Mutating an antibody Fv against ribosomal protein L18e

The site on archaeal 50S ribosomal protein L18e posed a problem of mixed chemistry. Lysines, with positive tips on long hydrocarbon stems, lay among acidic residues and loops of glycine and alanine that offered little beyond backbone. A binder had to accommodate all of these at once. Nothing was measured at the bench, and every structure and outcome here came from computational prediction.

Target sequence: MEKMKHGPENIQTLKLVTKLNKKKGLWRRVSEILCASRRRRPEMNVGRLARVTKAGDIAVLPGKLLSGGEIGHAVTIGCMGASAAAKKKVEAAKGKVVALAVLFEKHADGKGVRLLK

Starting Fv: VH: DVQLQESGPSLVKPSQTLSLTCSVTGDSIKTDNWSWIRKFPGNRLEYMGYVSLSGRPTYNPSLKSRISITRDTSKNQYYLDLNSVTTEDTATYYCANDEGEYWGQGTLVTVSA VL: DIVLTQSPATLSVTPGNSVSLSCRASQSVGANLHWYQQKSHESPRLLIKFVNRRASGIPSRFSGSGSGTDFTLSINSVETEDFGMYFCQQLKSSSYTFGGGTKLEIK

Predicted starting complex, target first:
Amino acid sequence: MEKMKHGPENIQTLKLVTKLNKKKGLWRRVSEILCASRRRRPEMNVGRLARVTKAGDIAVLPGKLLSGGEIGHAVTIGCMGASAAAKKKVEAAKGKVVALAVLFEKHADGKGVRLLK
Amino acid sequence: DVQLQESGPSLVKPSQTLSLTCSVTGDSIKTDNWSWIRKFPGNRLEYMGYVSLSGRPTYNPSLKSRISITRDTSKNQYYLDLNSVTTEDTATYYCANDEGEYWGQGTLVTVSA
Amino acid sequence: DIVLTQSPATLSVTPGNSVSLSCRASQSVGANLHWYQQKSHESPRLLIKFVNRRASGIPSRFSGSGSGTDFTLSINSVETEDFGMYFCQQLKSSSYTFGGGTKLEIK
């Protein structure tokens, strides 16, 4: 298991990281990003999400989804957090914004999941 | 396993409100978008609308003045209300999750005097 | 509104042969297109999501292709359990329109 490198996290984040660190590939890389500094976690606007994804993509963002821009196709994205406006925009395009743990439970093997930074 | 079950009346009189319940087991309704679809005589399908995992509805514009889709997360159920029905609303009504991976068995609702 | 036109309306095929079903949209839907199968007395079944992504549990003999306005569902080596109705659905507009369907029947 990869150790947390910076300050204490809440217990739910630590439990998630422990589960992810047991995996190889995508979820291991997600675990590594979460174990780094919280300031180094990615942030991404909805507009950039739209540019880097295609309809039906499943993506993980080990950071925060922000509301800037527009998205016109369905994406399922798991993230550490999302503004209410970002959720609204993604859901208006028939997409889904879910917690990282929920995305992991449904896609534990990482197949077909894109890591966004 | 996720299972969906429609329930409600099989006969509704014109001008009344058609009210249906979809009961979901095997998953929380907070984790997906949940739809109502109907099939008319003659095999024509119509998407009616959905309620998002955040509880926000989106409706087919052709129905927006008459339709309401709501949910109760404590009961793990979501609902269809269709106001001011006519005989043209006679159809088999299905509940389904967002991508159509899970469907109820469907319930025939007949609108007649 | 976006109209989906499926052709042919009926397709007769001998089991073992391959077929292609057409769905054409009145305006571009990008990759926002699903395919469903519905057999008599059953609920619809998702086959293909987003043009070319097989849904879970769908045999590899089913595949989808196309983009924009012109889409195809292909069934290689049709089996007897494949007979029934096939519908496309667009996901670009909030009407989420279905096509009129293609009936696949035994020749």

Residues are numbered sequentially along each chain, without an antibody numbering scheme. In the starting model, the heavy chain faced the target's helical Glu91 and Lys106 and its strand residue Lys96. The light chain met the target loop from Ala55 to Asp57, and both chains touched Lys94 in another target loop. A script chose the mutations, and each trial was compared with the parent, meaning the best design up to that point.

The first trial combined heavy-chain p.Asn33Ile in CDR-H1 with light-chain p.Asn32Leu in CDR-L1. The heavy-chain asparagine had grazed target Lys94, Gly95 and Lys96, and the light-chain one had grazed target Ala55. Predicted affinity was lower, and the variant could not be placed reliably. Hydrocarbon side chains may have suited these partly polar surroundings poorly, but neither mutation could be blamed individually.

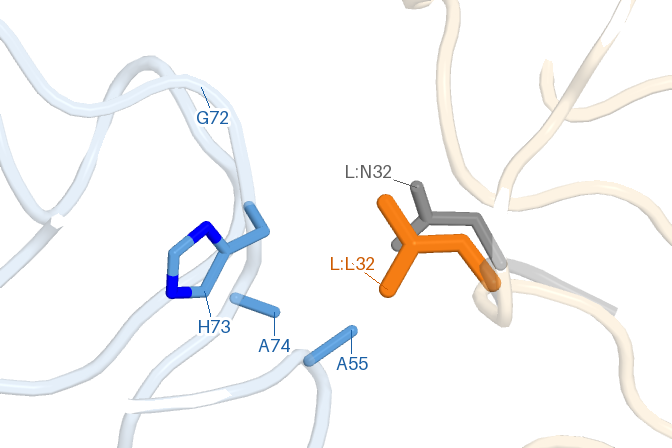
Light-chain p.Asn32Leu overlaid on the parent's pose near target Ala55 and Ala74, with the old side chain gray, the new one orange and target residues blue. In every panel, a dashed line is a polar contact in that particular model; the text follows the consensus of the predictions, so the two can differ.

Heavy-chain p.Leu53Lys replaced a CDR-H2 leucine that rested against target Glu91 and Lys96. The variant was expected to be a much weaker binder, and no dependable pose emerged. Although the glutamate offered a possible partner, the likely problem was putting a positive charge beside target Lys96, where a nonpolar side chain had been.

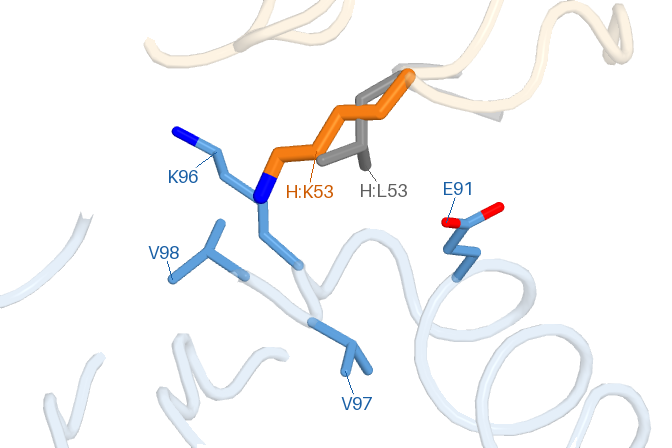
Heavy-chain p.Leu53Lys overlaid on the parent's pose beside target Glu91 and Lys96.

Next door, heavy-chain p.Ser52Arg changed a serine that sat against target Glu91 and hydrogen bonded to it. This came out behind in the prediction, with the binding geometry left uncertain. Arginine can pair with glutamate, but it was probably too long for a spot where a small hydroxyl already reached.

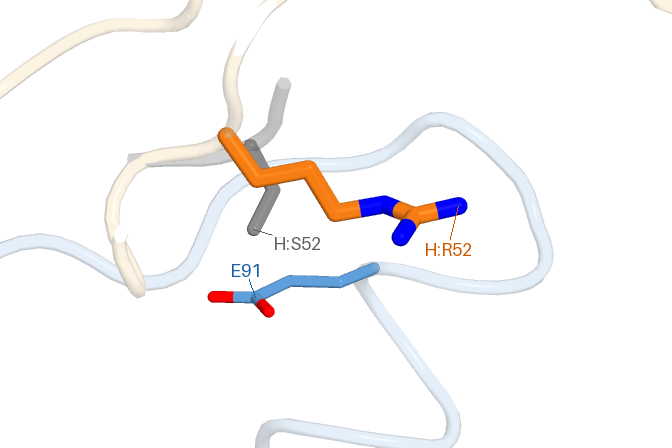
Heavy-chain p.Ser52Arg with target Glu91.

Heavy-chain p.Glu99Tyr in CDR-H3 was then tried with light-chain p.Phe50Leu in CDR-L2. The glutamate had only brushed target Lys96, while the phenylalanine lay against target Ala55 and Gly56. The pair was predicted to destabilize the complex severely and gave no trustworthy pose. Losing a flat ring over exposed backbone was a plausible cause, though the tyrosine could also have contributed.

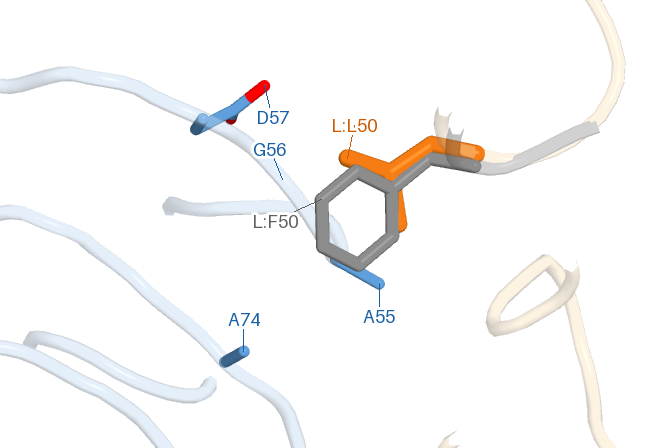
Light-chain p.Phe50Leu overlaid on the parent's pose by target Ala55, Gly56 and Ala74.

Heavy-chain p.Arg56Thr/p.Glu99Trp replaced that same glutamate along with a CDR-H2 arginine, which had packed against target Lys88 and formed a salt bridge with target Glu91. Predicted affinity was higher, and this design became the parent. The threonine made no lasting contact, the tryptophan lightly touched target Ala74, Thr76 and Lys94, and heavy-chain Tyr50 lost its packing on target Lys94. These contacts did not readily explain the gain, although the arginine's salt bridge was evidently dispensable in this combination.

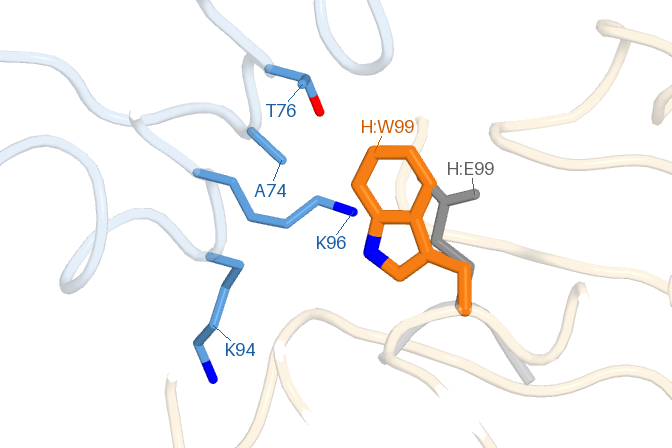
Heavy-chain p.Glu99Trp among target Ala74, Thr76, Lys94 and Lys96.

Heavy-chain p.Asn33Ser came with light-chain p.Tyr96Pro in CDR-L3. The asparagine had skimmed target Lys96, and the tyrosine had packed against target Lys94. Together the mutations were expected to hurt. The serine had no steady partner and the proline hardly reached the lysine. Heavy-chain Trp99 gained a hydrogen bond to the target Lys94 backbone and heavy-chain Glu101 a salt bridge with target Lys96, but these apparently did not make up for the shortened side chains or the constraint of proline.

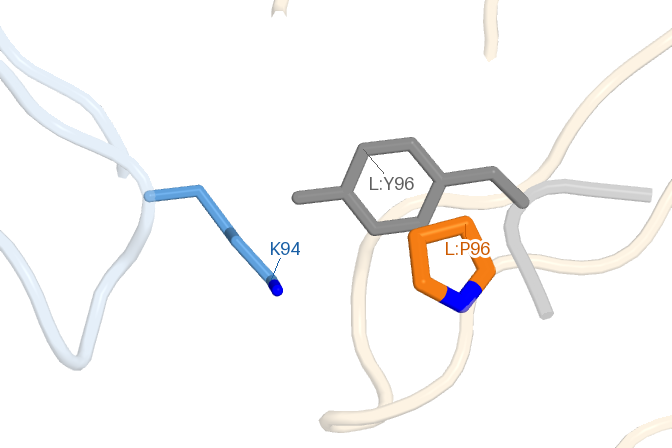
Light-chain p.Tyr96Pro next to target Lys94.

Heavy-chain p.Leu53Val and light-chain p.Asn32Ser shrank a residue packed against target Lys96 and another at the fringe of target Ala55. This variant came out ahead in the prediction and was carried forward. Both new residues kept the old contacts, and the gains lay elsewhere. Heavy-chain Asn33 and Tyr50 hydrogen bonded to the backbone of target Gly95 and Glu91, respectively, and heavy-chain framework residue Tyr47 packed against target Lys94. One or both smaller side chains may have let the surfaces settle closer.

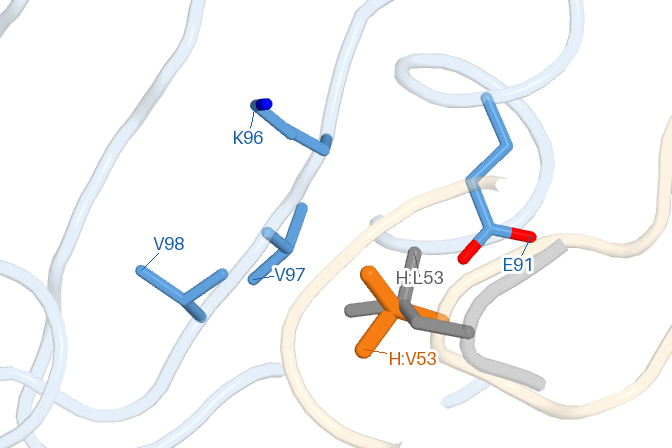
Heavy-chain p.Leu53Val near target Glu91, Lys96 and Val98.

Heavy-chain p.Asp98Leu removed a CDR-H3 carboxylate that formed salt bridges with target Lys94 and Lys96. The aspartate also packed against the latter and made a backbone hydrogen bond with the former. Predicted affinity was essentially unchanged, so the parent stayed. The leucine lay against target Lys94, while heavy-chain Asp32 and Trp99 gained packing on target Lys96 and Ala74, respectively. Heavy-chain Tyr47 and Tyr50 lost their packing on target Lys94, and light-chain Arg53 lost a hydrogen bond to target Gly56. New packing seemed to roughly offset the losses.

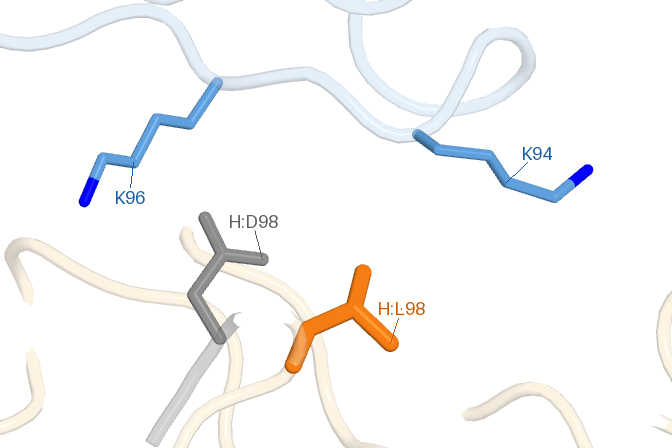
Heavy-chain p.Asp98Leu with target Lys94 and Lys96.

The same aspartate was changed in heavy-chain p.Asp98Gly, accompanied by light-chain p.Ala31Val at a CDR-L1 position just touching target Ala55. The result fell far behind in the prediction. The glycine held no contact, the valine remained marginal, and heavy-chain Tyr47 and Tyr50 again left target Lys94. Since leucine had been tolerated, lost charge alone was an unlikely explanation. Glycine offered no packing in exchange and may have loosened the loop, although the valine could not be cleared.

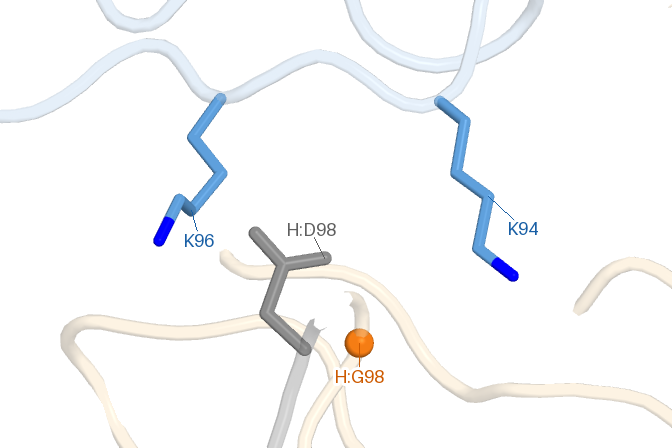
Heavy-chain p.Asp98Gly with target Lys94 and Lys96.

Heavy-chain p.Val53Leu/p.Trp99Glu restored two starting residues. The valine had packed against target Lys96, and the tryptophan had lightly touched target Gly56, Ala74, Thr76 and Lys94. Predicted affinity was much lower. The leucine kept the packing, and the glutamate even formed a salt bridge with target Lys96. However, the backbone hydrogen bonds from heavy-chain Asn33 and Tyr50 disappeared, as did the packing of heavy-chain Tyr47. An added ion pair was apparently a poor trade for the overall fit.

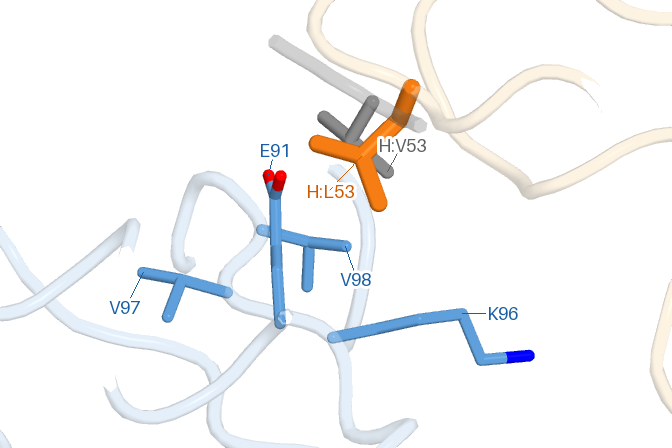
Heavy-chain p.Val53Leu near target Glu91, Lys96 and Val98.

Light-chain p.Tyr96Asp exchanged the ring lying against target Lys94 for a short acid. It was expected to help and became the new parent. The aspartate formed a salt bridge with that lysine, heavy-chain Trp99 packed against target Ala74 and Val75, and heavy-chain Asp32 packed against target Lys96. Heavy-chain Tyr47 gave up its packing, and heavy-chain Asp98 lost its backbone hydrogen bond and its bridge to target Lys96. The likely benefit was direct pairing with the charge on target Lys94, which neither tyrosine nor proline could provide.

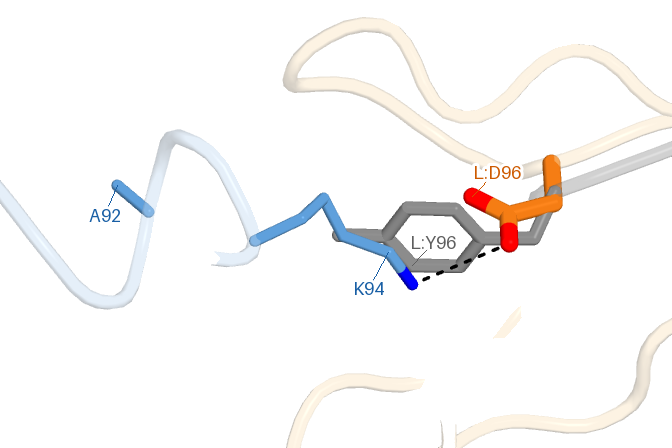
Light-chain p.Tyr96Asp beside target Ala92 and Lys94.

Heavy-chain p.Val53Ile added a carbon to the side chain resting on target Lys96. The prediction put it about level with the parent, which was retained. Isoleucine made the same contact, while heavy-chain Trp99 lost packing on target Gly56 and Val75. Either beta-branched residue seemed adequate against the lysine's stem.

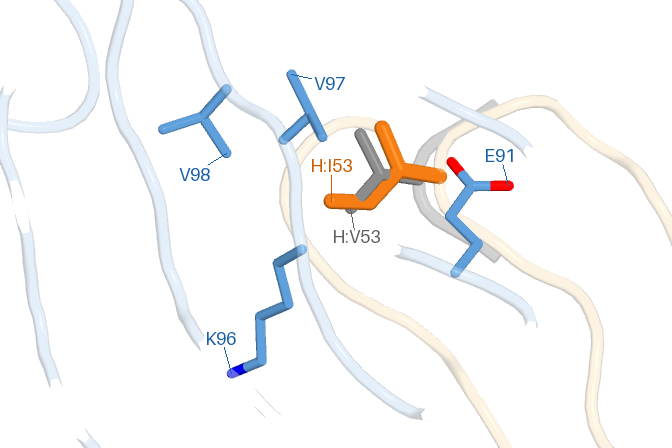
Heavy-chain p.Val53Ile near target Glu91, Lys96 and Val98.

Light-chain p.Phe50Arg replaced the ring that by then covered target Ala55, Gly56 and Ala74. This was expected to be a far weaker binder, and its placement was unreliable. A flexible, charged side chain probably made a poor cover for a shallow patch of small residues, particularly with target Lys54 nearby.

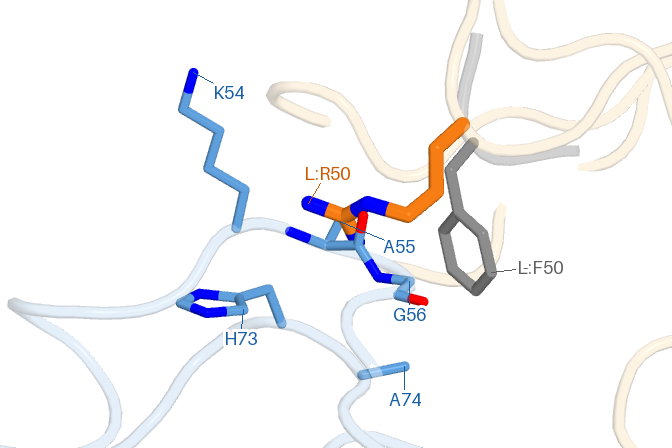
Light-chain p.Phe50Arg overlaid on the parent's pose near target Lys54, Ala55, Gly56 and Ala74.

Heavy-chain p.Ser54Gln was paired with light-chain p.Ser93Ile. The heavy-chain serine, in CDR-H2, hydrogen bonded to target Glu91 through both side chain and backbone, whereas the light-chain serine, in CDR-L3, had no regular contact. The combination was predicted to destabilize the complex. The glutamine packed against target Lys87 and Glu91 but kept only the backbone bond. The isoleucine grazed target Lys94, which lost its hydrogen bond with heavy-chain Tyr47, its bridge with heavy-chain Asp98 and its packing with light-chain Leu91. Either disturbance could have been responsible.

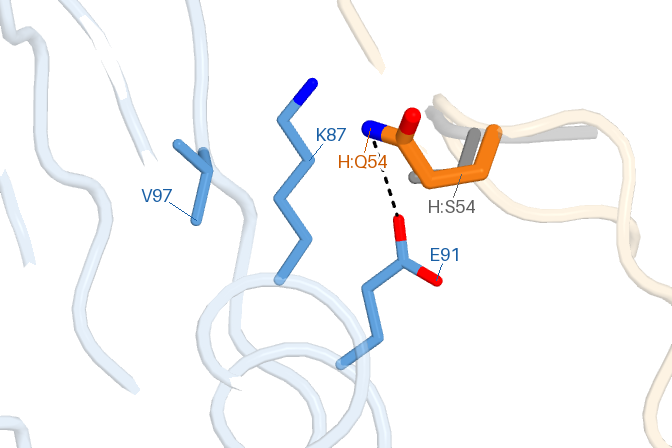
Heavy-chain p.Ser54Gln beside target Lys87 and Glu91.

Heavy-chain p.Trp99Thr removed an indole that now packed against target Gly56, Ala74, Val75 and Lys96, at a position hydrogen bonded to the target Lys94 backbone. Predicted affinity dropped. The threonine made no persistent contact, heavy-chain Asp98 switched its bridge from target Lys94 to Lys96, and heavy-chain Asn33 replaced Asp32 in packing on the latter. This single mutation supported a role for the tryptophan itself, probably because it spanned several target segments.

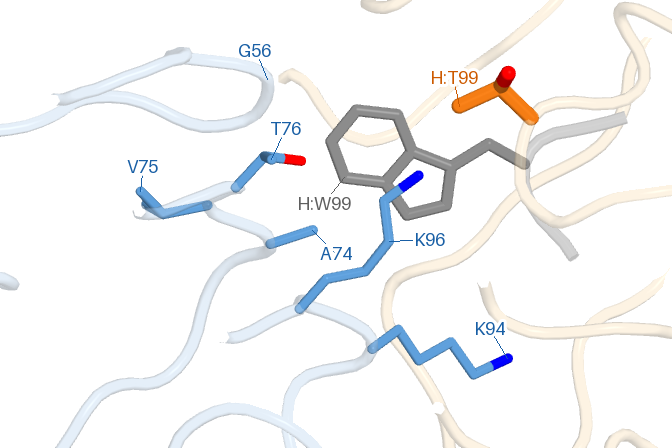
Heavy-chain p.Trp99Thr among target Gly56, Ala74, Val75, Lys94 and Lys96.

Heavy-chain p.Asp32Thr was combined with light-chain p.Phe50Leu. The CDR-H1 aspartate had packed against target Lys96 and paired with its charge, and the phenylalanine had covered target Ala55, Gly56 and Ala74. The mutations were expected to hurt badly, and no convincing pose was found. Either loss might have mattered, though every variant lacking this phenylalanine had fared very poorly.

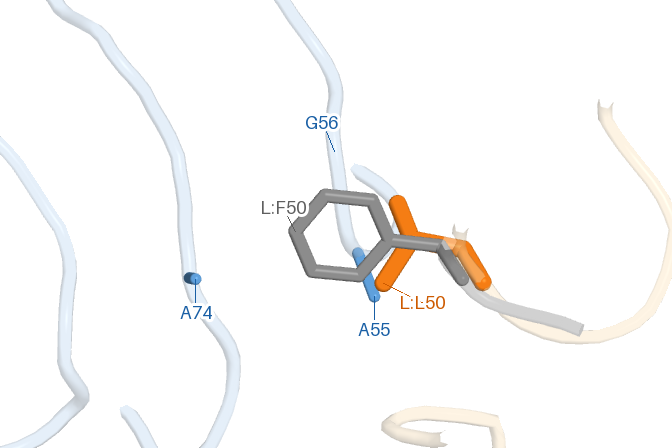
Light-chain p.Phe50Leu overlaid on the parent's pose by target Ala55, Gly56 and Ala74.

The best design overall carried heavy-chain p.Leu53Val/p.Arg56Thr/p.Glu99Trp and light-chain p.Asn32Ser/p.Tyr96Asp. It came out far ahead of the starting Fv in the prediction, with a confidently modelled interface.

Final Fv: VH: DVQLQESGPSLVKPSQTLSLTCSVTGDSIKTDNWSWIRKFPGNRLEYMGYVSVSGTPTYNPSLKSRISITRDTSKNQYYLDLNSVTTEDTATYYCANDWGEYWGQGTLVTVSA VL: DIVLTQSPATLSVTPGNSVSLSCRASQSVGASLHWYQQKSHESPRLLIKFVNRRASGIPSRFSGSGSGTDFTLSINSVETEDFGMYFCQQLKSSSDTFGGGTKLEIK

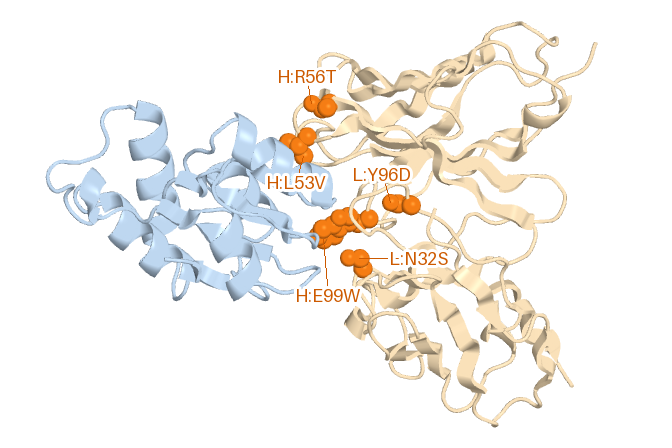
The final complex, with the target pale blue, the binder pale orange and side chains that differ from the start as orange spheres.

The predictions favored surrounding the target's lysines with both acids and packing surfaces. Target Lys94 was served by light-chain Asp96 and Leu91 and by heavy-chain Tyr47 and Asp98, where leucine had also been tolerated in an earlier parent. Target Lys96 paired with heavy-chain Asp32 and suited a compact nonpolar residue, valine or isoleucine, at heavy-chain position 53. Target Glu91 was matched by small hydroxyls at heavy-chain Ser52 and Ser54. The patch around target Gly56 and Ala74 favored aromatics, namely heavy-chain Trp99 and light-chain Phe50. Salt bridges from heavy-chain Asp27 to target Lys106 and from light-chain Arg53 to target Asp57 were present at both start and finish, but were never tested.

The predictions disfavored long positive side chains at heavy-chain positions 52 and 53 or light-chain position 50, and the loss of either aromatic ring. Less certainly, because they came in pairs, glycine at heavy-chain position 98 and proline at light-chain position 96 were also best avoided. A new salt bridge seemed worth having only when the surrounding fit survived.